# Reading an Interface: A Minibinder on a CBS Domain Protein

Target, CBS domain-containing protein from Candidatus Methanomassiliicoccus intestinalis (possibly one domain of it): MDYIEALNNLTAADAMDISPTVLNYEGSLEDALELIANENRPDVAVGTESTIAGFVHAQDITGILAREESINIPLRTFIDSCSLSGSKPCIQVRPEESLMNVMKVMDSWGKDNILVVGENEEPLGVISATGAIKCLWKMVSEPLLTKAGPAEAE

Starting binder, a minibinder of 68 residues: MTVYFRYKNARIEIVKKDGFYYIYVRLKGDLARIIPIYADDDLTGDDVYKAAKEAADELEEEYKKYKQ

This is the structural model for those sequences.
């Protein structure tokens, strides 16, 4: 299956991580730094038990430190601050959105994390750029006996 | 293509359709404004986001006036 065909057949629901790590709003930016460093990850979601409000990226932290600013600030302040979080809102899509459109959103908005939400804005999962690529690769590299392989198998 | 986000008390929905971005701004659940923006090749997501934030801020100011 070629890449474009796969992207149009896959959805946000197919690519999302349903159990992302979420740091509580009441934590600090330093907690995000620690998690990013110790788990060798590019970013981490921030929110509550029932919400995801945004993401802290490694680049956010390196930028803050490069400007000689403190990382000793609450995650709530970071996520709510336009000047600290810049132009990086927590972009949301529905689970039925095509993976092609998800990738267009990532490209057009300069985002590498997309939140997937239900009809009542409830968080269903998170799509990272890496997660989207992994989902795509699994589809295009799948053996001929994918899900069905009905007629050919024994 | 449809995307959503929150900005202060506003729920923002952005629909790209027929060469335009349509920004739906909802305050406290009620649709307060729709802003069409021509989706020029030079228009970025940041430009659309900035327009949505400005509209939400403007509507919040108008809301305060009505509540006296």
């Amino acid at each position: 299956m070629d890449y474009i065909e796969a992207l149009n057949n896959l959805t946000a629901a197919d690519a999302m991580d349903i159990s992302p790590t979420v740091l509580n709003y009441e934590g600090s930016l330093e907690d995000a730094l620690e998690l990013i460093a110790n788990e060798n990850r590019p970013d981490v979601a921030v929110g509550t038990e029932s919400t995801i409000a945004g993401f802290v990226h490694a680049q956010d932290i390196t930028g803050i430190l490069a400007r000689e600013e403190s990382i000793n600030i609450p995650l709530r302040t970071f996520i709510d601050s336009c000047s600290l979080s810049g132009s990086k809102p927590c972009i949301q899509v529905r689970p039925e959105e095509s993976l092609m459109n998800v990738m267009k959103v990532m490209d057009s908005w300069g985002k590498d994390n997309i939140l997937v939400v239900g009809e009542n804005e409830e968080p269903l999962g998170v799509i990272s750029a890496t997660g989207a690529i992994k989902c795509l690769w699994k589809m295009v590299s799948e053996p001929l006996l994918t899900k069905a392989g009905p007629a050919e198998a024994e | 293509m449809t995307v959503y986000f929150r900005y202060k008390n506003a729920r923002i929905e952005i629909v790209k359709k027929d060469g335009f971005y349509y920004i739906y701004v909802r305050l406290k659940g009620d649709l307060a404004r729709i802003i069409p923006i021509y989706a020029d090749d030079d228009l970025t997501g940041d430009d659309v986001y900035k327009a949505a934030k400005e509209a939400a801020d403007e509507l919040e100011e108008e809301y305060k006036k009505y509540k006296q």

## The site

CBS domains are small folds that usually work in pairs, and many bind adenosine-containing ligands. Here the binder meets a loop of the target running from Lys88 to Glu97, a helix carrying Asn101, Val105, Ser108 and Trp109, and the loop residue Glu121.

The binder uses two strands and a helix. On its first strand, Met1 lies against the target's Asn101 and Val105, Val3 reaches Ile91, Val105 and Trp109, and Phe5 covers Pro89 and Ile91. Tyr4 pairs with the target's Gln92, backbone to backbone. Arg6, with Arg11 on the second strand, forms salt bridges to the target's Glu121. Ile14, Val48 and Tyr49 gather around Trp109.

Structures and outcomes alike are computed, not measured: a model judged whether each change strengthens, weakens or preserves binding. Each step below starts from the working design, the best one found so far.

## The first strand and the helix face

Q: Step 1 makes two changes, Y4S and F5Y. Tyr4 pairs with the target's Gln92 through its backbone and rests its side chain on Gln92 and Arg94, while Phe5 covers Pro89 and Ile91. What happens when one neighbor shrinks and the other gains a hydroxyl?

A: Predicted affinity decreases sharply, and the working design stays as it is. The model no longer places the binder on the target with confidence, so there are no new contacts to read. A likely reason is that serine is too small to replace tyrosine's cover over Gln92 and Arg94, but the two changes can't be separated here.

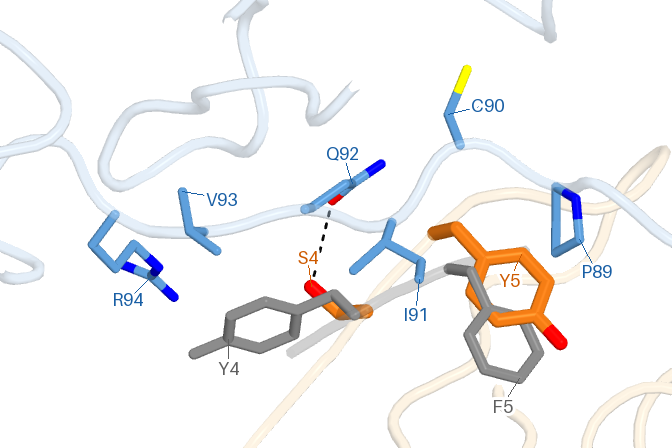
Y4S and F5Y near the target's Pro89, Cys90, Ile91, Gln92, Val93 and Arg94, with old side chains gray, new ones orange and target residues blue. In every panel, a dashed line is a polar contact in that particular model; only those that persist from model to model count as bonds in the text.

Q: Step 2 is Y49R. Tyr49, on the binder's helix, lies against the target's Ser87, Pro89 and Trp109. Can a long, charged side chain take over?

A: No: there is a large drop in predicted affinity, and the change is dropped. The predicted complex loses its reliable placement. Arginine is long enough to reach, so the probable trouble is its charge, which suits the largely nonpolar surface of Pro89 and Trp109 less well than an aromatic ring does.

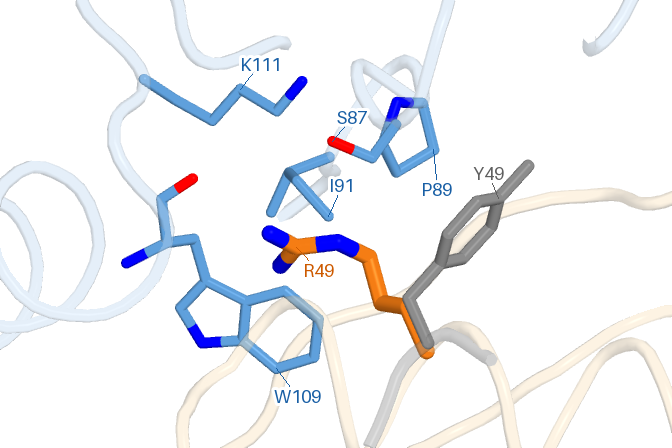
Y49R, laid onto the earlier design's pose, near the target's Ser87, Pro89, Ile91, Trp109 and Lys111.

## Around Glu121

Q: Step 3 is R11E. Arg11, on the second strand, hydrogen-bonds to the target's Gln92 and forms a salt bridge with its Glu121. What does reversing the charge do?

A: Predicted affinity decreases, though less drastically than in the earlier steps, and Arg11 stays. The new Glu11 sits close to the target's Glu121, negative beside negative. Repulsion where there was attraction is the natural inference.

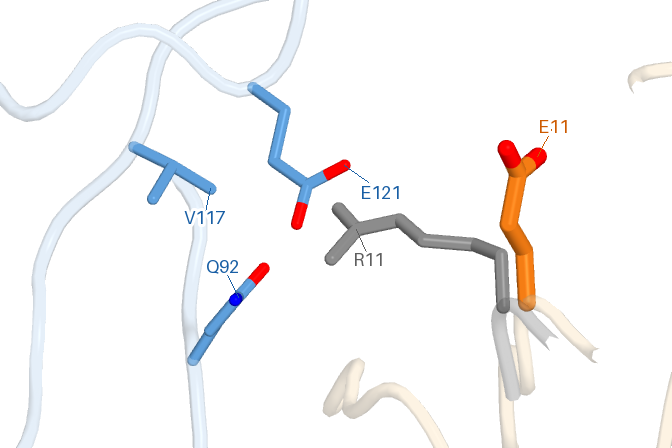
R11E near the target's Gln92, Val117 and Glu121.

Q: Step 4 pairs V3F with R11Q. Val3 fills a space between the target's Ile91, Val105 and Trp109; Arg11 has the same partners as before. Does a bigger ring at one end make up for a neutral side chain at the other?

A: It doesn't appear to; predicted affinity goes down, and neither change is kept. Phe3 still touches the same three target residues, but Gln11 has only a marginal contact with Glu121, and the binder's Ile14 loses its hold on Trp109. Glutamine has no charge with which to keep the salt bridge, which may explain part of the loss, though the share due to Phe3 is unknown.

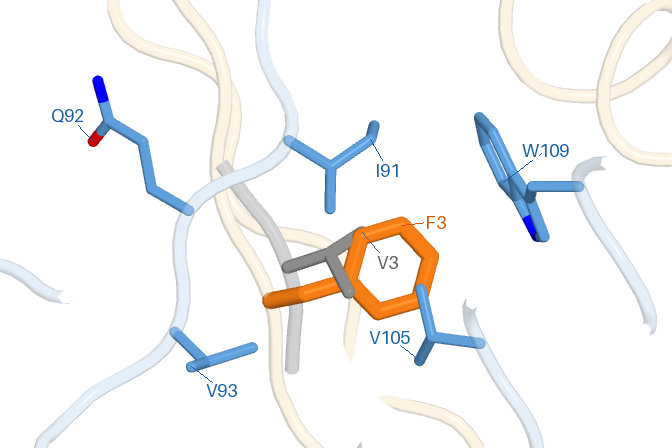
V3F near the target's Ile91, Gln92, Val93, Val105 and Trp109.

## The hydrophobic patch at Ile91, Val105 and Trp109

Q: Step 5 combines V3L and I14W. Val3 touches Ile91, Val105 and Trp109 of the target, and Ile14, on the second strand, touches Trp109. Both replacements are hydrophobic and larger. Is there room?

A: Probably not for both. Predicted affinity falls steeply, the binder loses its dependable placement, and the working design is unchanged. Added bulk in a filled patch is a plausible cause, but the pair doesn't show which residue matters more.

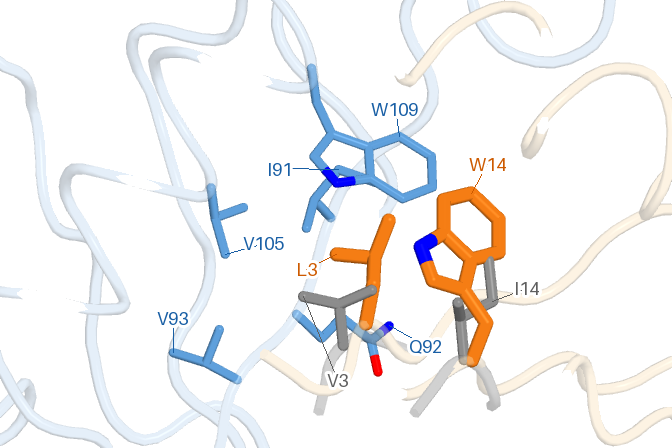
V3L and I14W, laid onto the earlier design's pose, near the target's Ile91, Gln92, Val93, Val105 and Trp109.

Q: Step 6 tests position 3 alone, with V3Q. The valine's partners are the same three hydrophobic target residues. What if the side chain there is polar?

A: The predicted loss is again large, and Val3 remains. No trustworthy arrangement of the complex survives. Since this is a single change, the result belongs to position 3: a polar amide probably pays a cost when buried against Ile91, Val105 and Trp109.

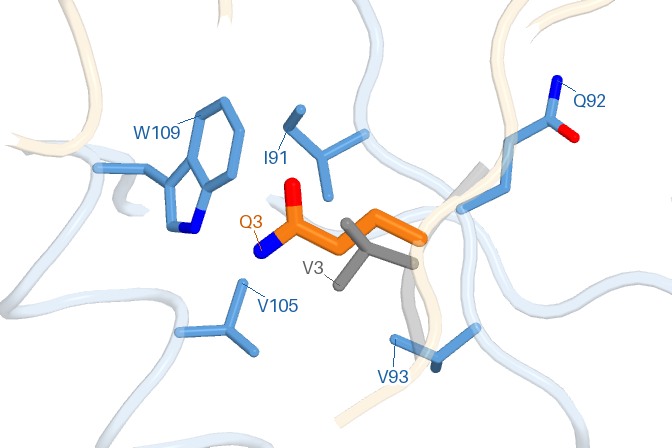
V3Q, laid onto the earlier design's pose, near the target's Ile91, Gln92, Val93, Val105 and Trp109.

Q: Step 7 is G45A. Gly45, on the binder's helix, only grazes the target's Ser108 and Trp109. Does one extra methyl group matter?

A: Yes: predicted affinity increases, and the working design now carries Ala45. The alanine makes a real contact with Trp109, and Phe5 gains one too, while Val48 gives up its own. The small nonpolar methyl probably helps by covering some of the tryptophan; alanine also favors helices more than glycine does.

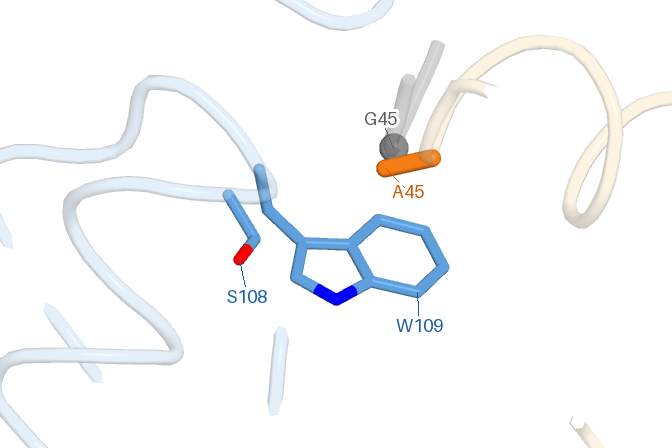
G45A near the target's Ser108 and Trp109.

## The helix and the binder's outer positions

Q: Step 8 makes the changes V48I and K67N. In the current working design, neither Val48 nor Lys67, near the end of the helix, has a lasting contact with the target. Do changes at such positions register?

A: Predicted affinity is essentially unchanged, and the working design keeps Val48 and Lys67. Neither Ile48 nor Asn67 gains a steady contact with the target, which fits the flat result.

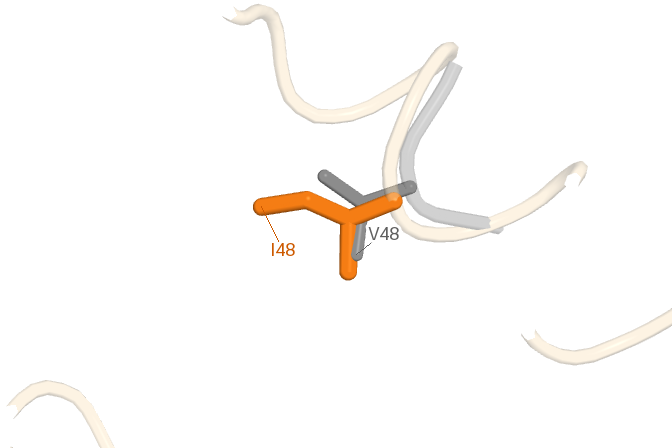
V48I on the binder's helix, with no target residue close enough to be drawn.

Q: Step 9 is E13K, on the second strand. Glu13 has no steady contact with the target. Is its charge free to flip?

A: Apparently not, since predicted affinity decreases and Glu13 is retained. Lys13 doesn't touch the target either, and Tyr49 even picks up a contact with the target's Lys88. The contacts leave this decline unexplained.

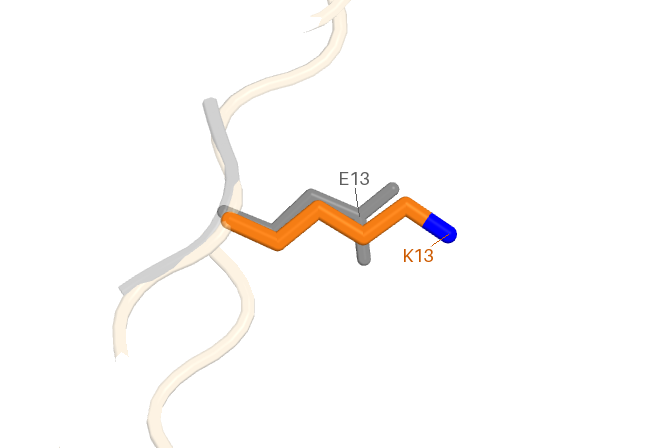
E13K on the second strand, with no target residue close enough to be drawn.

## Strand 1 again, from Val3 to Phe5

Q: Step 10 is Y4R. Tyr4 still pairs with Gln92 by backbone and covers Gln92 and Arg94 of the target. How does a positive side chain fare in its place?

A: Badly, by the model's estimate: predicted affinity drops a great deal, confidence in the complex is lost, and Tyr4 stays. The target's own Arg94 is next to this position, so repulsion between like charges is a reasonable suspicion, along with the loss of the aromatic ring.

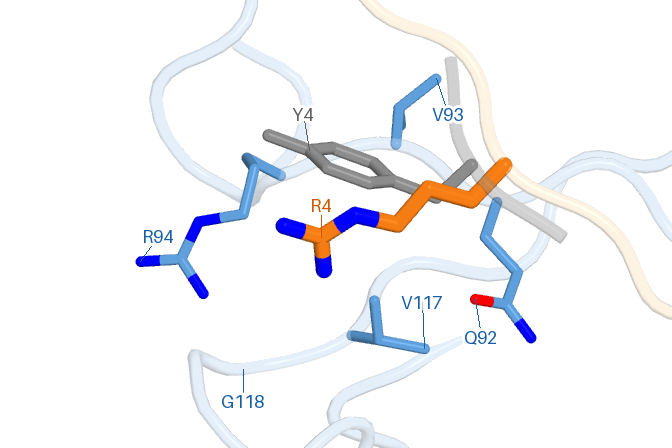
Y4R near the target's Gln92, Val93, Arg94, Val117 and Gly118.

Q: Step 11 brings F5L and A45M together. Phe5 now rests on the target's Pro89 and Trp109, and Ala45 on Trp109. Can a smaller residue on the strand be offset by a larger one on the helix?

A: The trade doesn't pay, as predicted affinity decreases and both changes are set aside. Leu5 keeps its contacts with Pro89 and Trp109, and Met45 even adds Ser108, but Arg11 loses its hydrogen bond to Gln92. More contact at position 45 is therefore not enough here. Leucine's lack of an aromatic ring may contribute, though the pair hides each change's share.

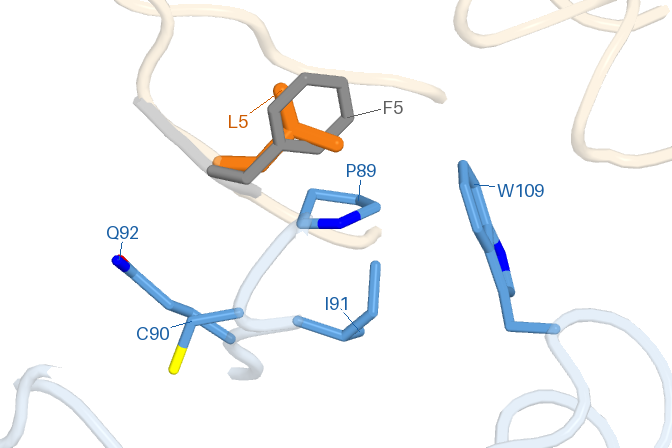
F5L near the target's Pro89, Cys90, Ile91, Gln92 and Trp109.

Q: Step 12 joins V3I and V48I. Val3 sits against Ile91, Val105 and Trp109 of the target, whereas Val48 has no steady contact. Each change adds a single carbon. Is that too much, or useful?

A: Useful, it seems: predicted affinity increases, and both isoleucines enter the working design. Ile3 keeps all three of valine's partners, and Ile48 now reaches Trp109. Slightly more nonpolar surface around the tryptophan is the likely benefit, but how the gain divides between the two is not known.

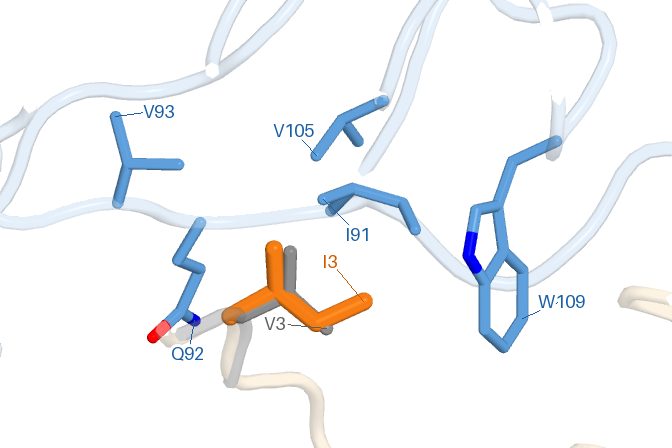
V3I near the target's Ile91, Gln92, Val93, Val105 and Trp109.

## The second strand facing Trp109

Q: Step 13 pairs I3L with I14R. Ile3 touches Ile91, Val105 and Trp109 of the target; Ile14 touches Trp109. What do a reshaped side chain and a charged one do together?

A: They bring a severe predicted loss, with no reliable placement left, and both isoleucines stay. Arginine's charge is a poor substitute for a nonpolar contact with Trp109, which probably contributes. Leucine's part can't be told apart.

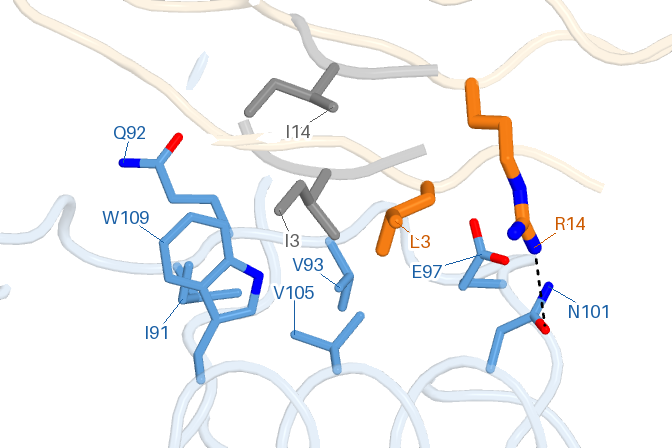
I3L and I14R near the target's Ile91, Gln92, Val93, Glu97, Asn101, Val105 and Trp109.

Q: Step 14 is I14L alone. Ile14 lies on the target's Trp109, and leucine has the same number of carbons in a different shape. Does shape count here?

A: Hardly. Predicted affinity holds level, and the working design keeps Ile14. Leu14 still covers Trp109, and Phe5 gains a contact with Ile91. Similar size and similar greasiness probably make the two interchangeable.

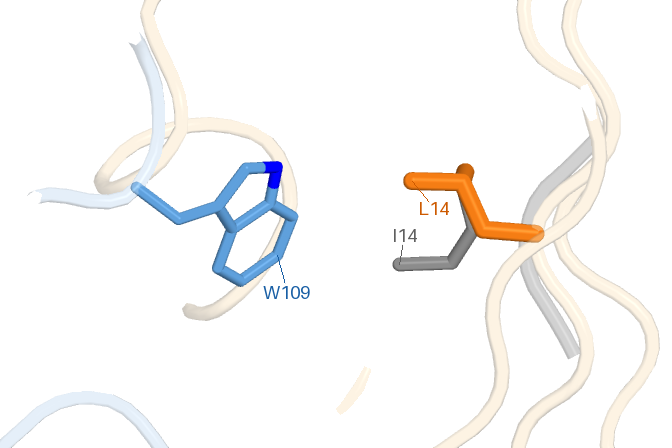
I14L near the target's Trp109.

## Tyr4 and position 48

Q: Step 15 is Y4D. Tyr4 has the same partners as before, Gln92 and Arg94 of the target. Might a negative charge do well near that arginine?

A: The prediction says no: affinity is expected to fall heavily, the modelled complex becomes unreliable, and Tyr4 stays. An opposite charge next to Arg94 evidently doesn't make up for what tyrosine provides, perhaps because aspartate is small and lacks the ring.

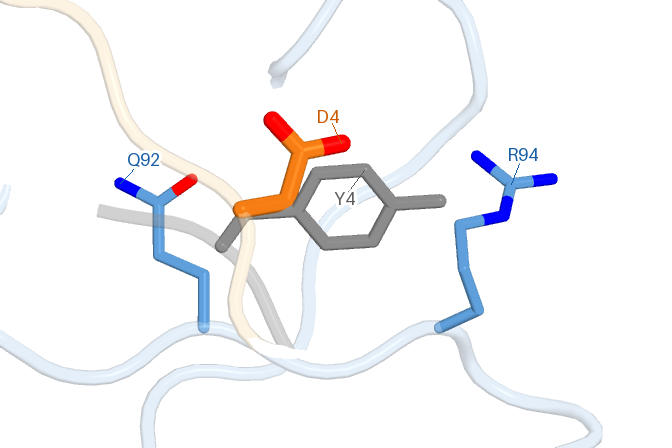
Y4D near the target's Gln92 and Arg94.

Q: Step 16 is I48A. Ile48, on the helix, rests on the target's Trp109. How much depends on that side chain?

A: A great deal, by this prediction. Affinity decreases strongly, and Ile48 is kept. Ala48 has no steady contact with the target, so the loss of nonpolar cover on Trp109 is the likely cause.

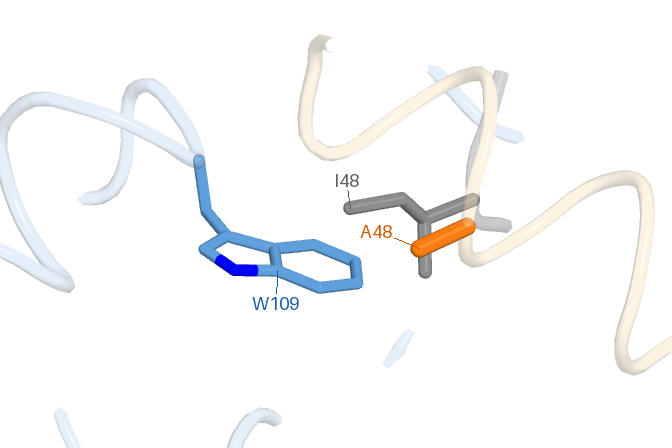
I48A near the target's Trp109.

## The finished interface

The best design overall is the working design after step 12, which differs from the start by V3I, G45A and V48I. Its predicted affinity is much higher than the starting design's, and its modelled interface is confident.

Final binder: MTIYFRYKNARIEIVKKDGFYYIYVRLKGDLARIIPIYADDDLTADDIYKAAKEAADELEEEYKKYKQ

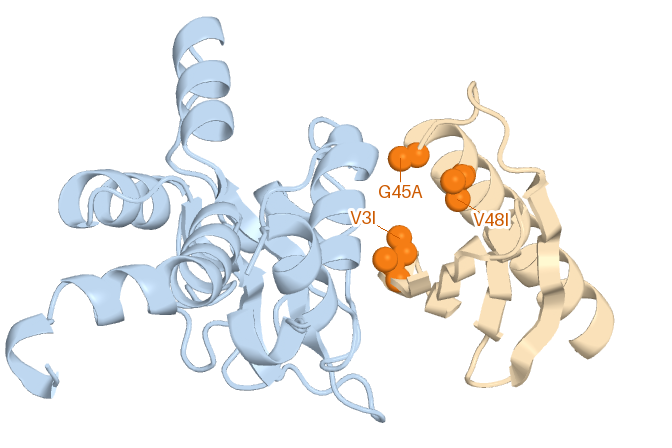
The whole final complex, target pale blue and binder pale orange, with the side chains that differ from the start as orange spheres.

## What this target wants from a binder

The predictions favor a binder that surrounds the target's Trp109 with nonpolar side chains. In the final design, Ile3, Phe5, Ile14, Ala45, Ile48 and Tyr49 all touch it. Position 3 needs a hydrophobic residue; glutamine alone is heavily penalized, and isoleucine arrived with a gain shared with V48I. Position 14 accepts isoleucine or leucine equally, while tryptophan and arginine appeared only in losing pairs. Position 45 gains from alanine over glycine; methionine's effect is unclear, as it came with F5L. Position 48 wants more than alanine, and position 49 favors tyrosine over arginine.

Beside Gln92 and Arg94, keep Tyr4: arginine and aspartate each cost a lot alone, and serine did so alongside F5Y. Phe5 is best kept too, though its replacements were tested only in pairs. Facing Glu121, position 11 favors a positive charge. Glutamate there is unfavorable, and glutamine lost ground together with V3F. Arg6 also forms a salt bridge with Glu121, but was never varied.

Avoid, then, polar or charged side chains against the hydrophobic patch and negative ones near Glu121. Be careful even away from the contacts, as E13K shows.